Designing a minibinder for sulfite reductase

The target is sulfite reductase from Alphaproteobacteria, possibly a single domain of it: MPQKIITANRLIDGEVVWLGPDGDWVEAVAAAAIFDAAALEVGMEGARRGVAAGLVVDPLAIDVVLRGGAPVPSRLRERIRAFGPTVHPDYGKQADGKGTHP

The starting binder, our first baseline, is: SSEEDKKELEKALRNAKEILKLVKEGLSKENREKIRKLLKEGLDGPGGMSEKLFDLMPDKYSKEQWKKIVEREIKMYEEMLKELQ

This is the structural model for those sequences.
Amino acid sequence: MPQKIITANRLIDGEVVWLGPDGDWVEAVAAAAIFDAAALEVGMEGARRGVAAGLVVDPLAIDVVLRGGAPVPSRLRERIRAFGPTVHPDYGKQADGKGTHP
Amino acid sequence: SSEEDKKELEKALRNAKEILKLVKEGLSKENREKIRKLLKEGLDGPGGMSEKLFDLMPDKYSKEQWKKIVEREIKMYEEMLKELQ
């Protein structure tokens, strides 16, 4: 079953974030809400509310596969966003205990 | 496919090395524009940076902090390429 998560950039600091299951924006891809085709438009409506509220920019639904129940982006660009360094100079998302790449 | 991933990583690594060179020279108006073009041409910038984020926050971090960000990205690409060998 094709599954998606929704990524964006947080406006106040530029951090890569994902729409979470409570409608919040989470900093770890492992915490992202997973949407099947039927639920995707509801997820995108939530993302557009985040844009309208000035919380995030550029929301985008991306394809994932599940590895041990956790979403792993299918495309290289999105894996780099999820697991690579962030705009924070002293650490990146790989330093947050995610020591392996998919 | 792993071959497609390898080609994209090699391009991303070349772009990141050029971005590092420009950061080391200094973040003049000219060099910021060159960095923006490199971000458009490949993966969405080193370490999750995007063209928009760089435009919004080019002065948020010092030259040395941007250098550290880009150097970590280069190391990540090199490690990923080794895993594909």

Every structure and every effect on binding here is a computed estimate, not a measurement.

Problem: Can you tell me whether swapping the binder's Leu53 to Glu, Leu56 to Glu, Met57 to Gln and Gln65 to Thr gains or loses affinity?

Solution: It loses predicted affinity, so the baseline stays. In helix 3, Leu53 rests against target Asn9 and Gly14, and Met57 grazes that same glycine. The mutant cannot be placed reliably, perhaps because charged and polar groups are costlier to bury than the greasy ones they replace.

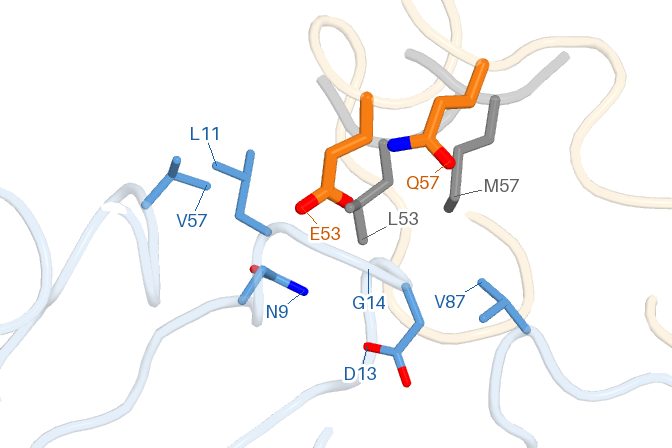
Leu53 to Glu and Met57 to Gln are overlaid on the baseline pose, with old side chains gray, new ones orange, and target residues including Asn9 and Gly14 blue. Here and below, any dashes link polar atoms that lie close in one sampled model; only those that persist from model to model count as bonds in the text.

Problem: How would you categorise Met57 to Ile with Ile69 to Thr: enhancing, reducing or neutral?

Solution: Neutral for predicted affinity, and neither swap is kept. Ile69, in helix 4, lies against target Val87 and Pro89, a nonpolar patch that threonine should suit less well. The mutant has no dependable pose, so contacts cannot explain the tie.

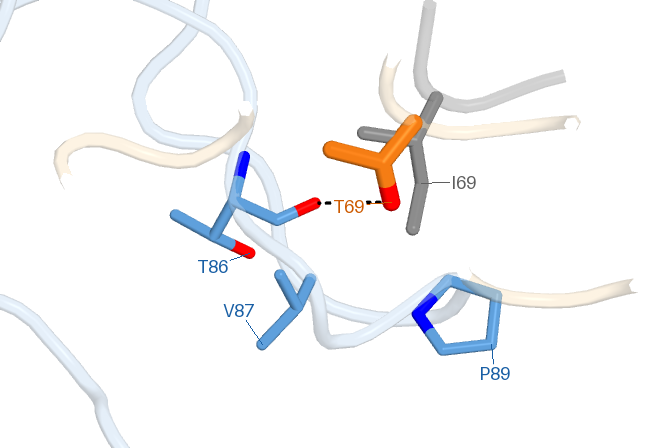
Ile69 to Thr is shown with target Thr86, Val87 and Pro89.

Problem: Is the mutant with Asp44 to Asn and Gln65 to Thr a stronger binder than the baseline?

Solution: No, it is predicted to be about equivalent, and the baseline stands. Binder loop residue 44 moves from target Arg77 to a hydrogen bond with target Arg81, while residue 65 in helix 4 lets go of target Pro89. Either these changes matter little or they cancel.

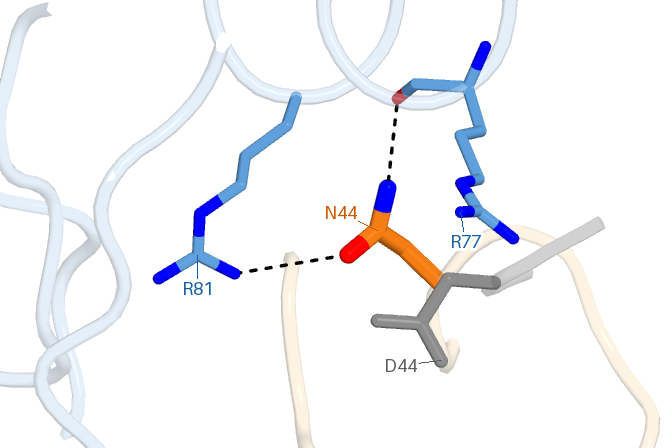
Asp44 to Asn is shown with target Arg77 and Arg81.

Problem: Is Gly47 to Asn with Tyr61 to Glu harmful or helpful?

Solution: Harmful, the prediction suggests, so we drop both loop swaps. Tyr61 hydrogen-bonds to the backbone of target Val87 and leans on that valine and target Pro89. Glutamate has no ring to cover them, which may be why no reliable pose emerges, though losing the flexible Gly47 could also matter.

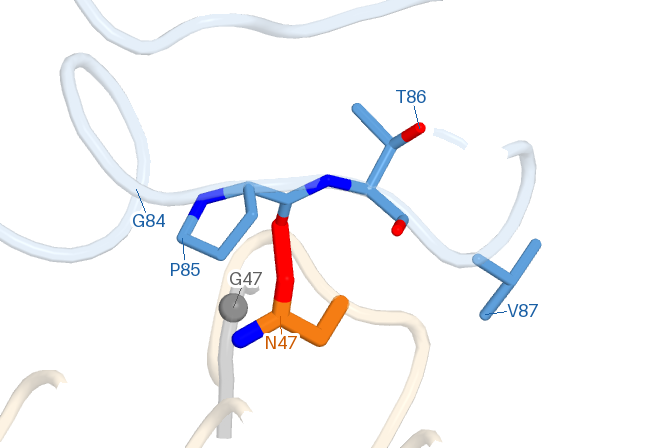
Gly47 to Asn is shown with target Gly84 through Val87.

Problem: What is the net effect on binding of Lys34 to Met, Asp44 to Asn and Ile69 to Leu?

Solution: Essentially none is predicted, and the baseline is unchanged. Asn44 now touches target Ile80, and its neighbour Leu43 reaches target Leu76. Leu69 holds target Val87 but loses Pro89, so gains may offset losses. Binder residue 34, in helix 2, makes no lasting contact either way.

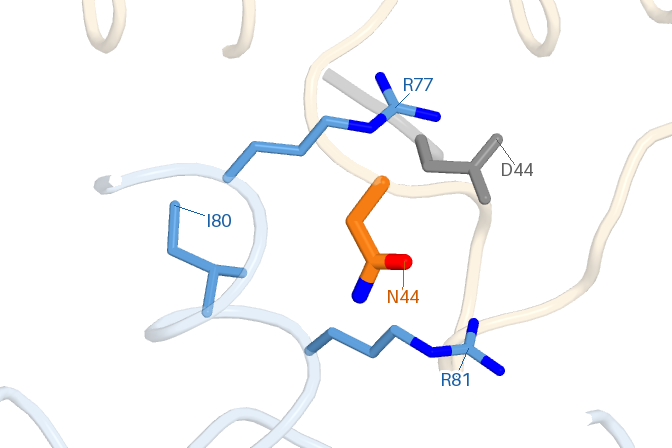
Asp44 to Asn is shown with target Arg77, Ile80 and Arg81.

Problem: Would you say that Asp44 to Asn, Pro58 to Ala and Tyr61 to Phe together gain or lose affinity?

Solution: Neither, as modelled, so we keep the baseline. Phe61 gives up tyrosine's hydrogen bond but lies against target Val87 and His88, suggesting that the ring matters more than the hydroxyl. Asn44 bonds to the backbone of target Arg77, which could compensate. Binder residue 58, in helix 3, stays out of steady contact.

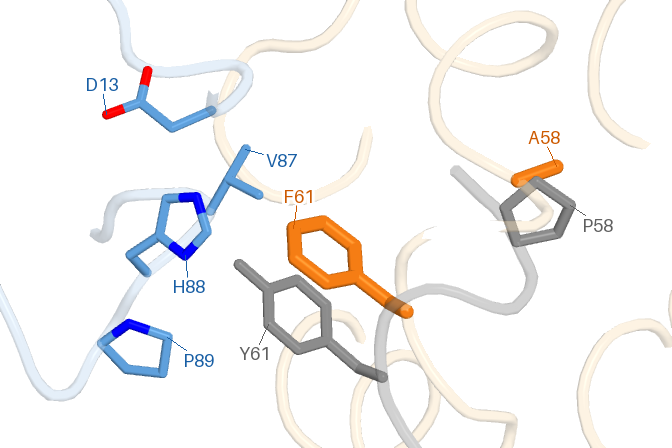
Tyr61 to Phe and Pro58 to Ala are shown with target Asp13, Val87, His88 and Pro89.

Problem: Is the combination of Lys24 to Glu, Asp44 to Asn, Pro58 to Ala and Ile69 to Leu affinity-enhancing, reducing or neutral?

Solution: Enhancing, by prediction, and all four swaps enter the baseline. Leu69 lies along target Pro85, Thr86 and Val87, where isoleucine met Val87 and Pro89. Asn44 bonds to the backbone of target Arg77, and Met57 settles against target Gly14. Yet three of these swaps have appeared in neutral mutants, and Glu24 in helix 1 has no steady contact, so none earns the credit alone.

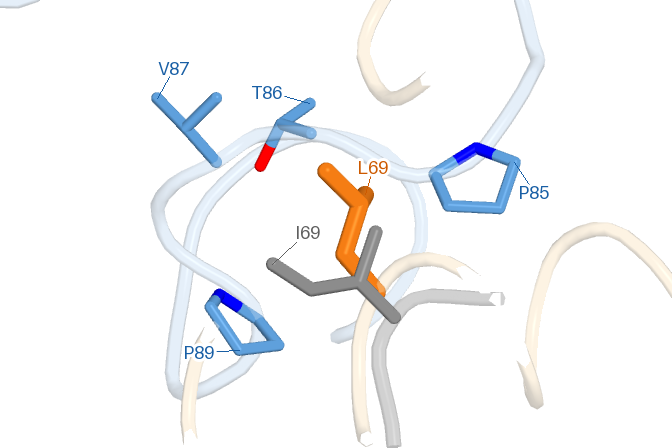
Ile69 to Leu is shown with target Pro85, Thr86, Val87 and Pro89.

Problem: Do Lys34 to Met and Glu83 to Lys make a stronger binder than this baseline?

Solution: Yes, stronger as computed, and both carry forward. Neither position, in helices 2 and 4, holds the target before or after. Elsewhere, binder Met49 gains contact with target Gly14, and binder Glu73 with target Pro85. The benefit may be indirect, but the contacts do not show how it arises.

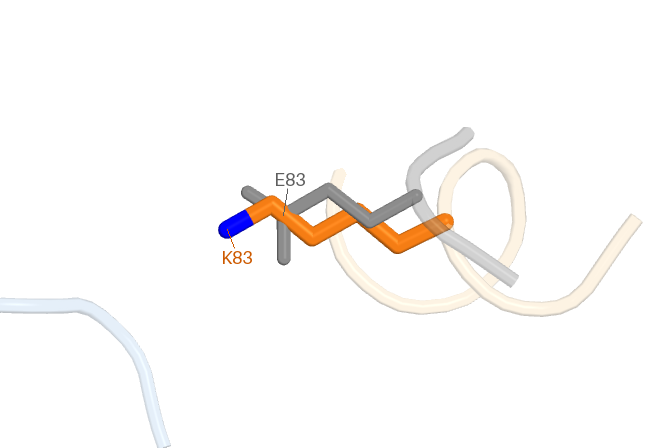
Glu83 to Lys is shown, with no target residue near enough to draw.

Problem: Is it harmful or helpful to swap Leu9 to Phe, Leu53 to Phe, Tyr61 to Asn and Glu73 to Lys?

Solution: Very harmful to predicted binding, so none is kept. In the baseline, Leu9 in helix 1 meets target Leu76, Leu53 fits against target Asn9, Gly14 and Val57, and Glu73 touches target Pro85. Tyr61 covers target Val87 and His88, hydrogen-bonding to that histidine and the target's Asp13 backbone. The mutant finds no convincing placement. Phenylalanines may crowd sites sized for leucine, and asparagine probably cannot stand in for the ring.

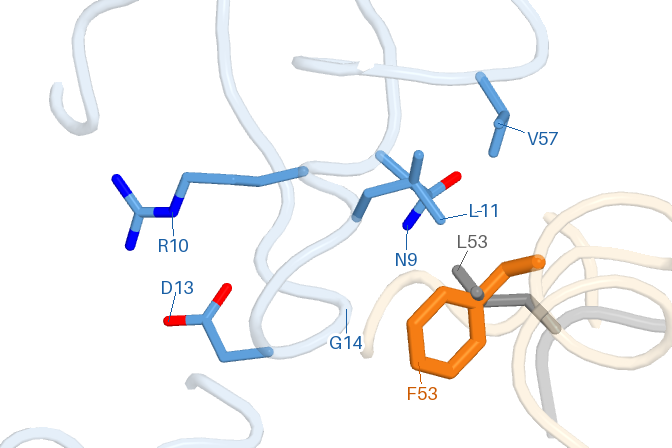
Leu53 to Phe is shown with target residues including Asn9, Gly14 and Val57.

Problem: What net change in binding follows from Leu39 to Phe, Gly45 to Met and Pro46 to Leu?

Solution: A predicted net gain, giving us a new baseline. Where Gly45 made no steady contact, Met45 reaches from the loop onto target Arg77 and Arg81. Arginine has a hydrocarbon stem beneath its charged tip, which plausibly suits methionine. Binder Leu43 adds target Leu76 and Ile80, and binder Met76 takes over from Tyr77 against that isoleucine. Phe39 in helix 2 only brushes target Arg77 and Leu46 has no steady partner, though either could help shape the loop.

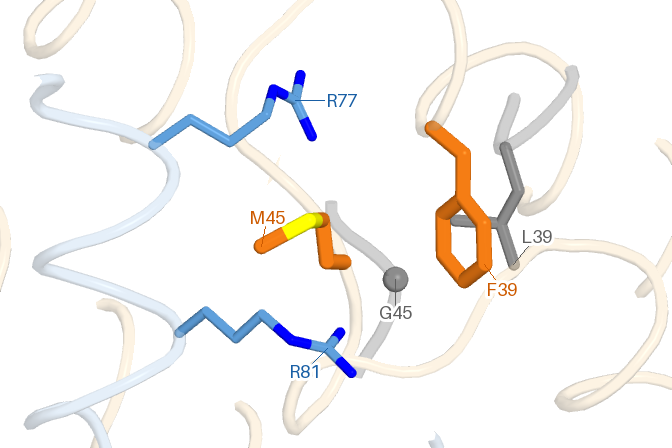
Gly45 to Met and Leu39 to Phe are shown with target Arg77 and Arg81.

Problem: Can you tell me whether affinity rises or falls with Gly42 to Asp, Gly47 to Trp, Gly48 to Asp and Lys83 to His?

Solution: Predicted affinity falls steeply, and the baseline stays. Gly42 makes a backbone hydrogen bond to target Arg77, and Gly48 does so to target Asn9 and Arg81. Gly47 and Lys83 only skim the target. Acids near arginines sound attractive, but this mutant has no trustworthy pose. Glycine allows tight turns and close approaches, and the loop probably needs that freedom.

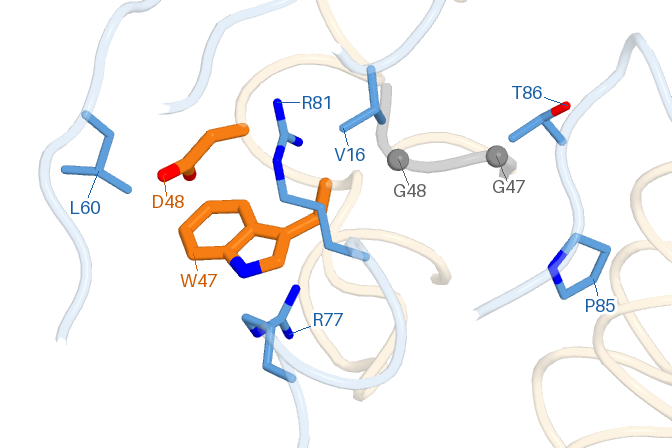
Gly48 to Asp and Gly47 to Trp are overlaid on the baseline pose, with target residues including Arg77, Arg81 and Pro85.

Problem: Where do Leu69 to Lys, Glu73 to Tyr and Met76 to Ser belong as a set: enhancing, reducing or neutral?

Solution: Strongly reducing for predicted affinity, so we discard these helix 4 swaps. Lys69 leaves target Pro85 through Val87 for a salt bridge with target Glu15 and a bond to the target's Asp13 backbone. Tyr73 still meets target Pro85, but Ser76 merely grazes the surface where methionine pressed against target Ile80, Pro85 and His101. The binder shifts, and its Met57, Lys60 and Tyr61 lose contacts. New polar links apparently do not repay the lost nonpolar packing.

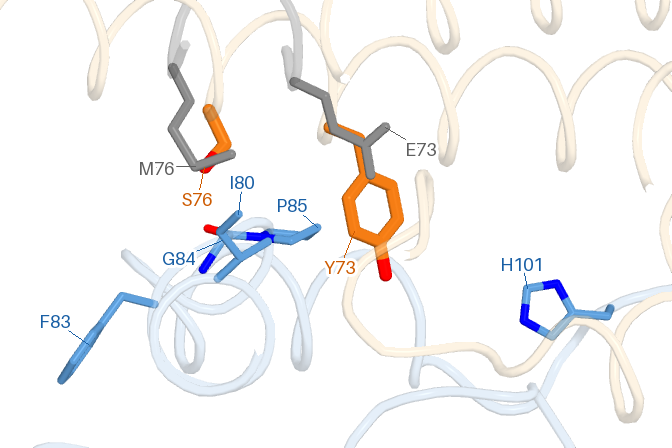
Met76 to Ser and Glu73 to Tyr are shown with target residues including Ile80, Pro85 and His101.

Problem: Does the mutant with Met45 to Glu, Lys60 to Leu and Gln65 to Ile bind more strongly than the baseline?

Solution: No, it is predicted to be far weaker, and we set it aside. Despite its complementary charge, Glu45 hardly reaches target Arg77 and Arg81. Leu60, in helix 3, loses lysine's hydrogen bond to the backbone of target Ile12 and its contact with target Asp13. Ile65 gives up only a faint touch on target Val87. The pose shifts, plausibly because two separate footholds weaken together.

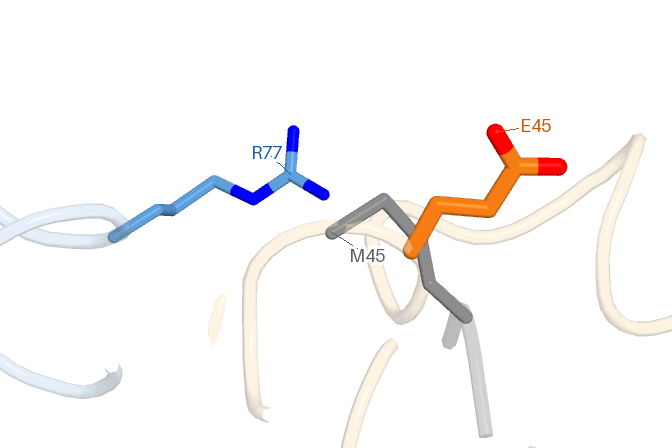
Met45 to Glu is shown with target Arg77, the baseline binder overlaid on the mutant's pose.

Problem: Does Gly48 to Trp with Leu69 to Ser help or harm?

Solution: It greatly harms modelled binding, and the baseline holds. Trp48 lies against target Arg77, Glu78 and Arg81, but glycine's backbone bonds are gone. Binder Met45 moves from those arginines to target Pro85, and binder Ser50 loses its bond to target Asp58. Ser69 bonds to the backbone of target Thr86 and keeps Val87, but releases Pro85. The bulky ring seems to displace better interactions, though the serine may share the blame.

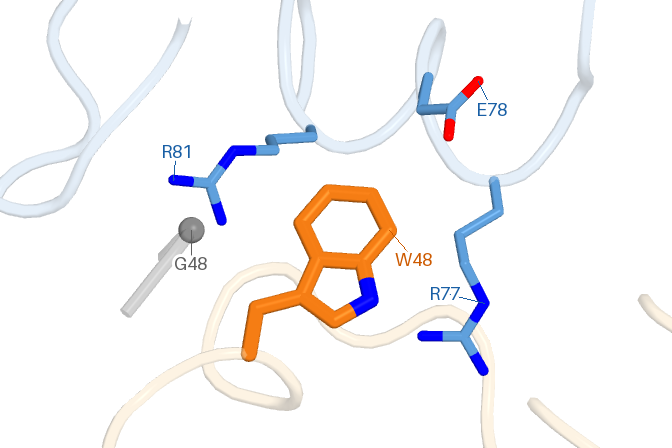
Gly48 to Trp is shown with target Arg77, Glu78 and Arg81, the baseline binder overlaid on the mutant's pose.

Problem: What is the net effect of Asp5 to Phe, Lys60 to Gly and Met80 to Ala?

Solution: A large net loss in predicted binding, so nothing carries forward. Asp5 in helix 1 touches target Leu76, Lys60 holds target Ile12 and Asp13, and Met80 in helix 4 nestles against target Ile80, His101 and Pro102. The mutant's placement is uncertain, but glycine and alanine are probably too short to preserve those contacts, and glycine may also loosen helix 3.

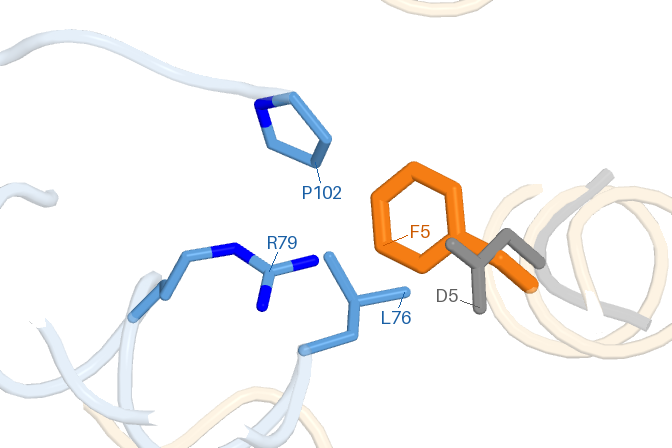
Asp5 to Phe is overlaid on the baseline pose, with target Leu76, Arg79 and Pro102.

Problem: Would you expect a gain or loss of affinity from Asp5 to Pro, Arg72 to Val and Met80 to Arg?

Solution: A large loss is predicted, and the baseline remains. With no reliable pose, we can only infer why. Proline may disturb helix 1 beside target Leu76, valine lacks the reach that takes Arg72 from helix 4 to target Pro85 and Pro89, and Arg80 brings charge to where methionine met target Ile80.

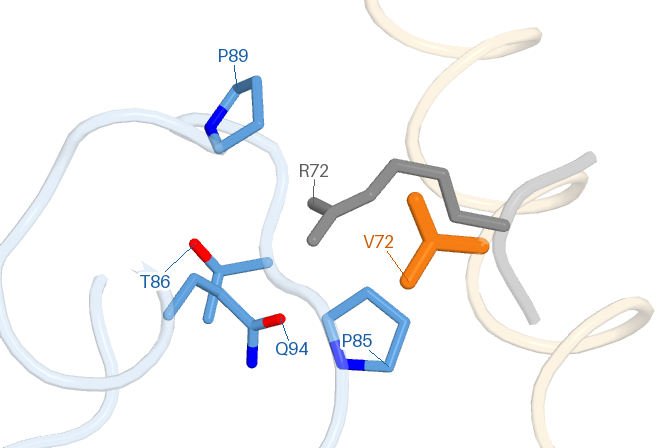
Arg72 to Val is overlaid on the baseline pose, with target Pro85, Thr86, Pro89 and Gln94.

The best design therefore carries Lys24 to Glu, Lys34 to Met, Leu39 to Phe, Asp44 to Asn, Gly45 to Met, Pro46 to Leu, Pro58 to Ala, Ile69 to Leu and Glu83 to Lys. It is predicted to bind far better than the start, through a confidently modelled interface.

Its sequence is: SSEEDKKELEKALRNAKEILKLVEEGLSKENREMIRKLFKEGLNMLGGMSEKLFDLMADKYSKEQWKKLVEREIKMYEEMLKKLQ

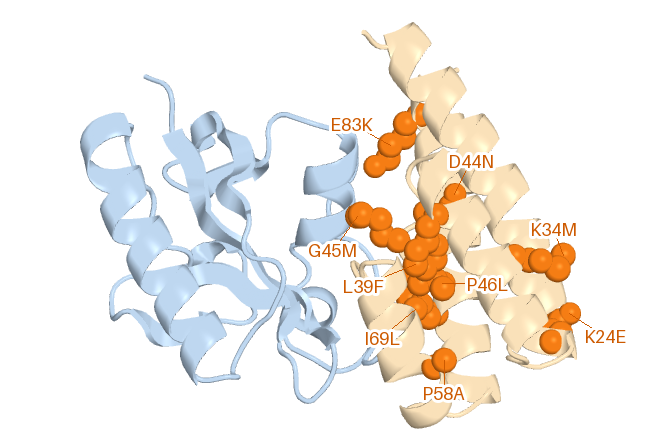
The final complex is shown with the target pale blue, the binder pale orange and side chains that differ from the start as orange spheres.

So what does this target want? The predictions favor nonpolar side chains of moderate size: binder Leu43 on target Leu76 and Ile80, Met45 along target Arg77 and Arg81, and Met49, Leu53 and Met57 around target Gly14. From helix 4, they favor Leu69 over target Pro85 through Val87, a long Arg72 reaching the target's prolines, and Met76 and Met80 against target Ile80.

They also favor glycines at binder positions 42 and 48 for backbone bonds to the target's arginines, Ser50 bonding to target Asp58, Lys60 beside target Ile12 and Asp13, and an aromatic ring at binder position 61 against target Val87 and His88.

Because the swaps come in groups, each warning is an inference. Still, the predictions disfavor putting charge at binder positions 45, 53, 69 or 80, shrinking its Met76 or Met80, removing the ring at 61, and crowding the loop glycines with larger residues.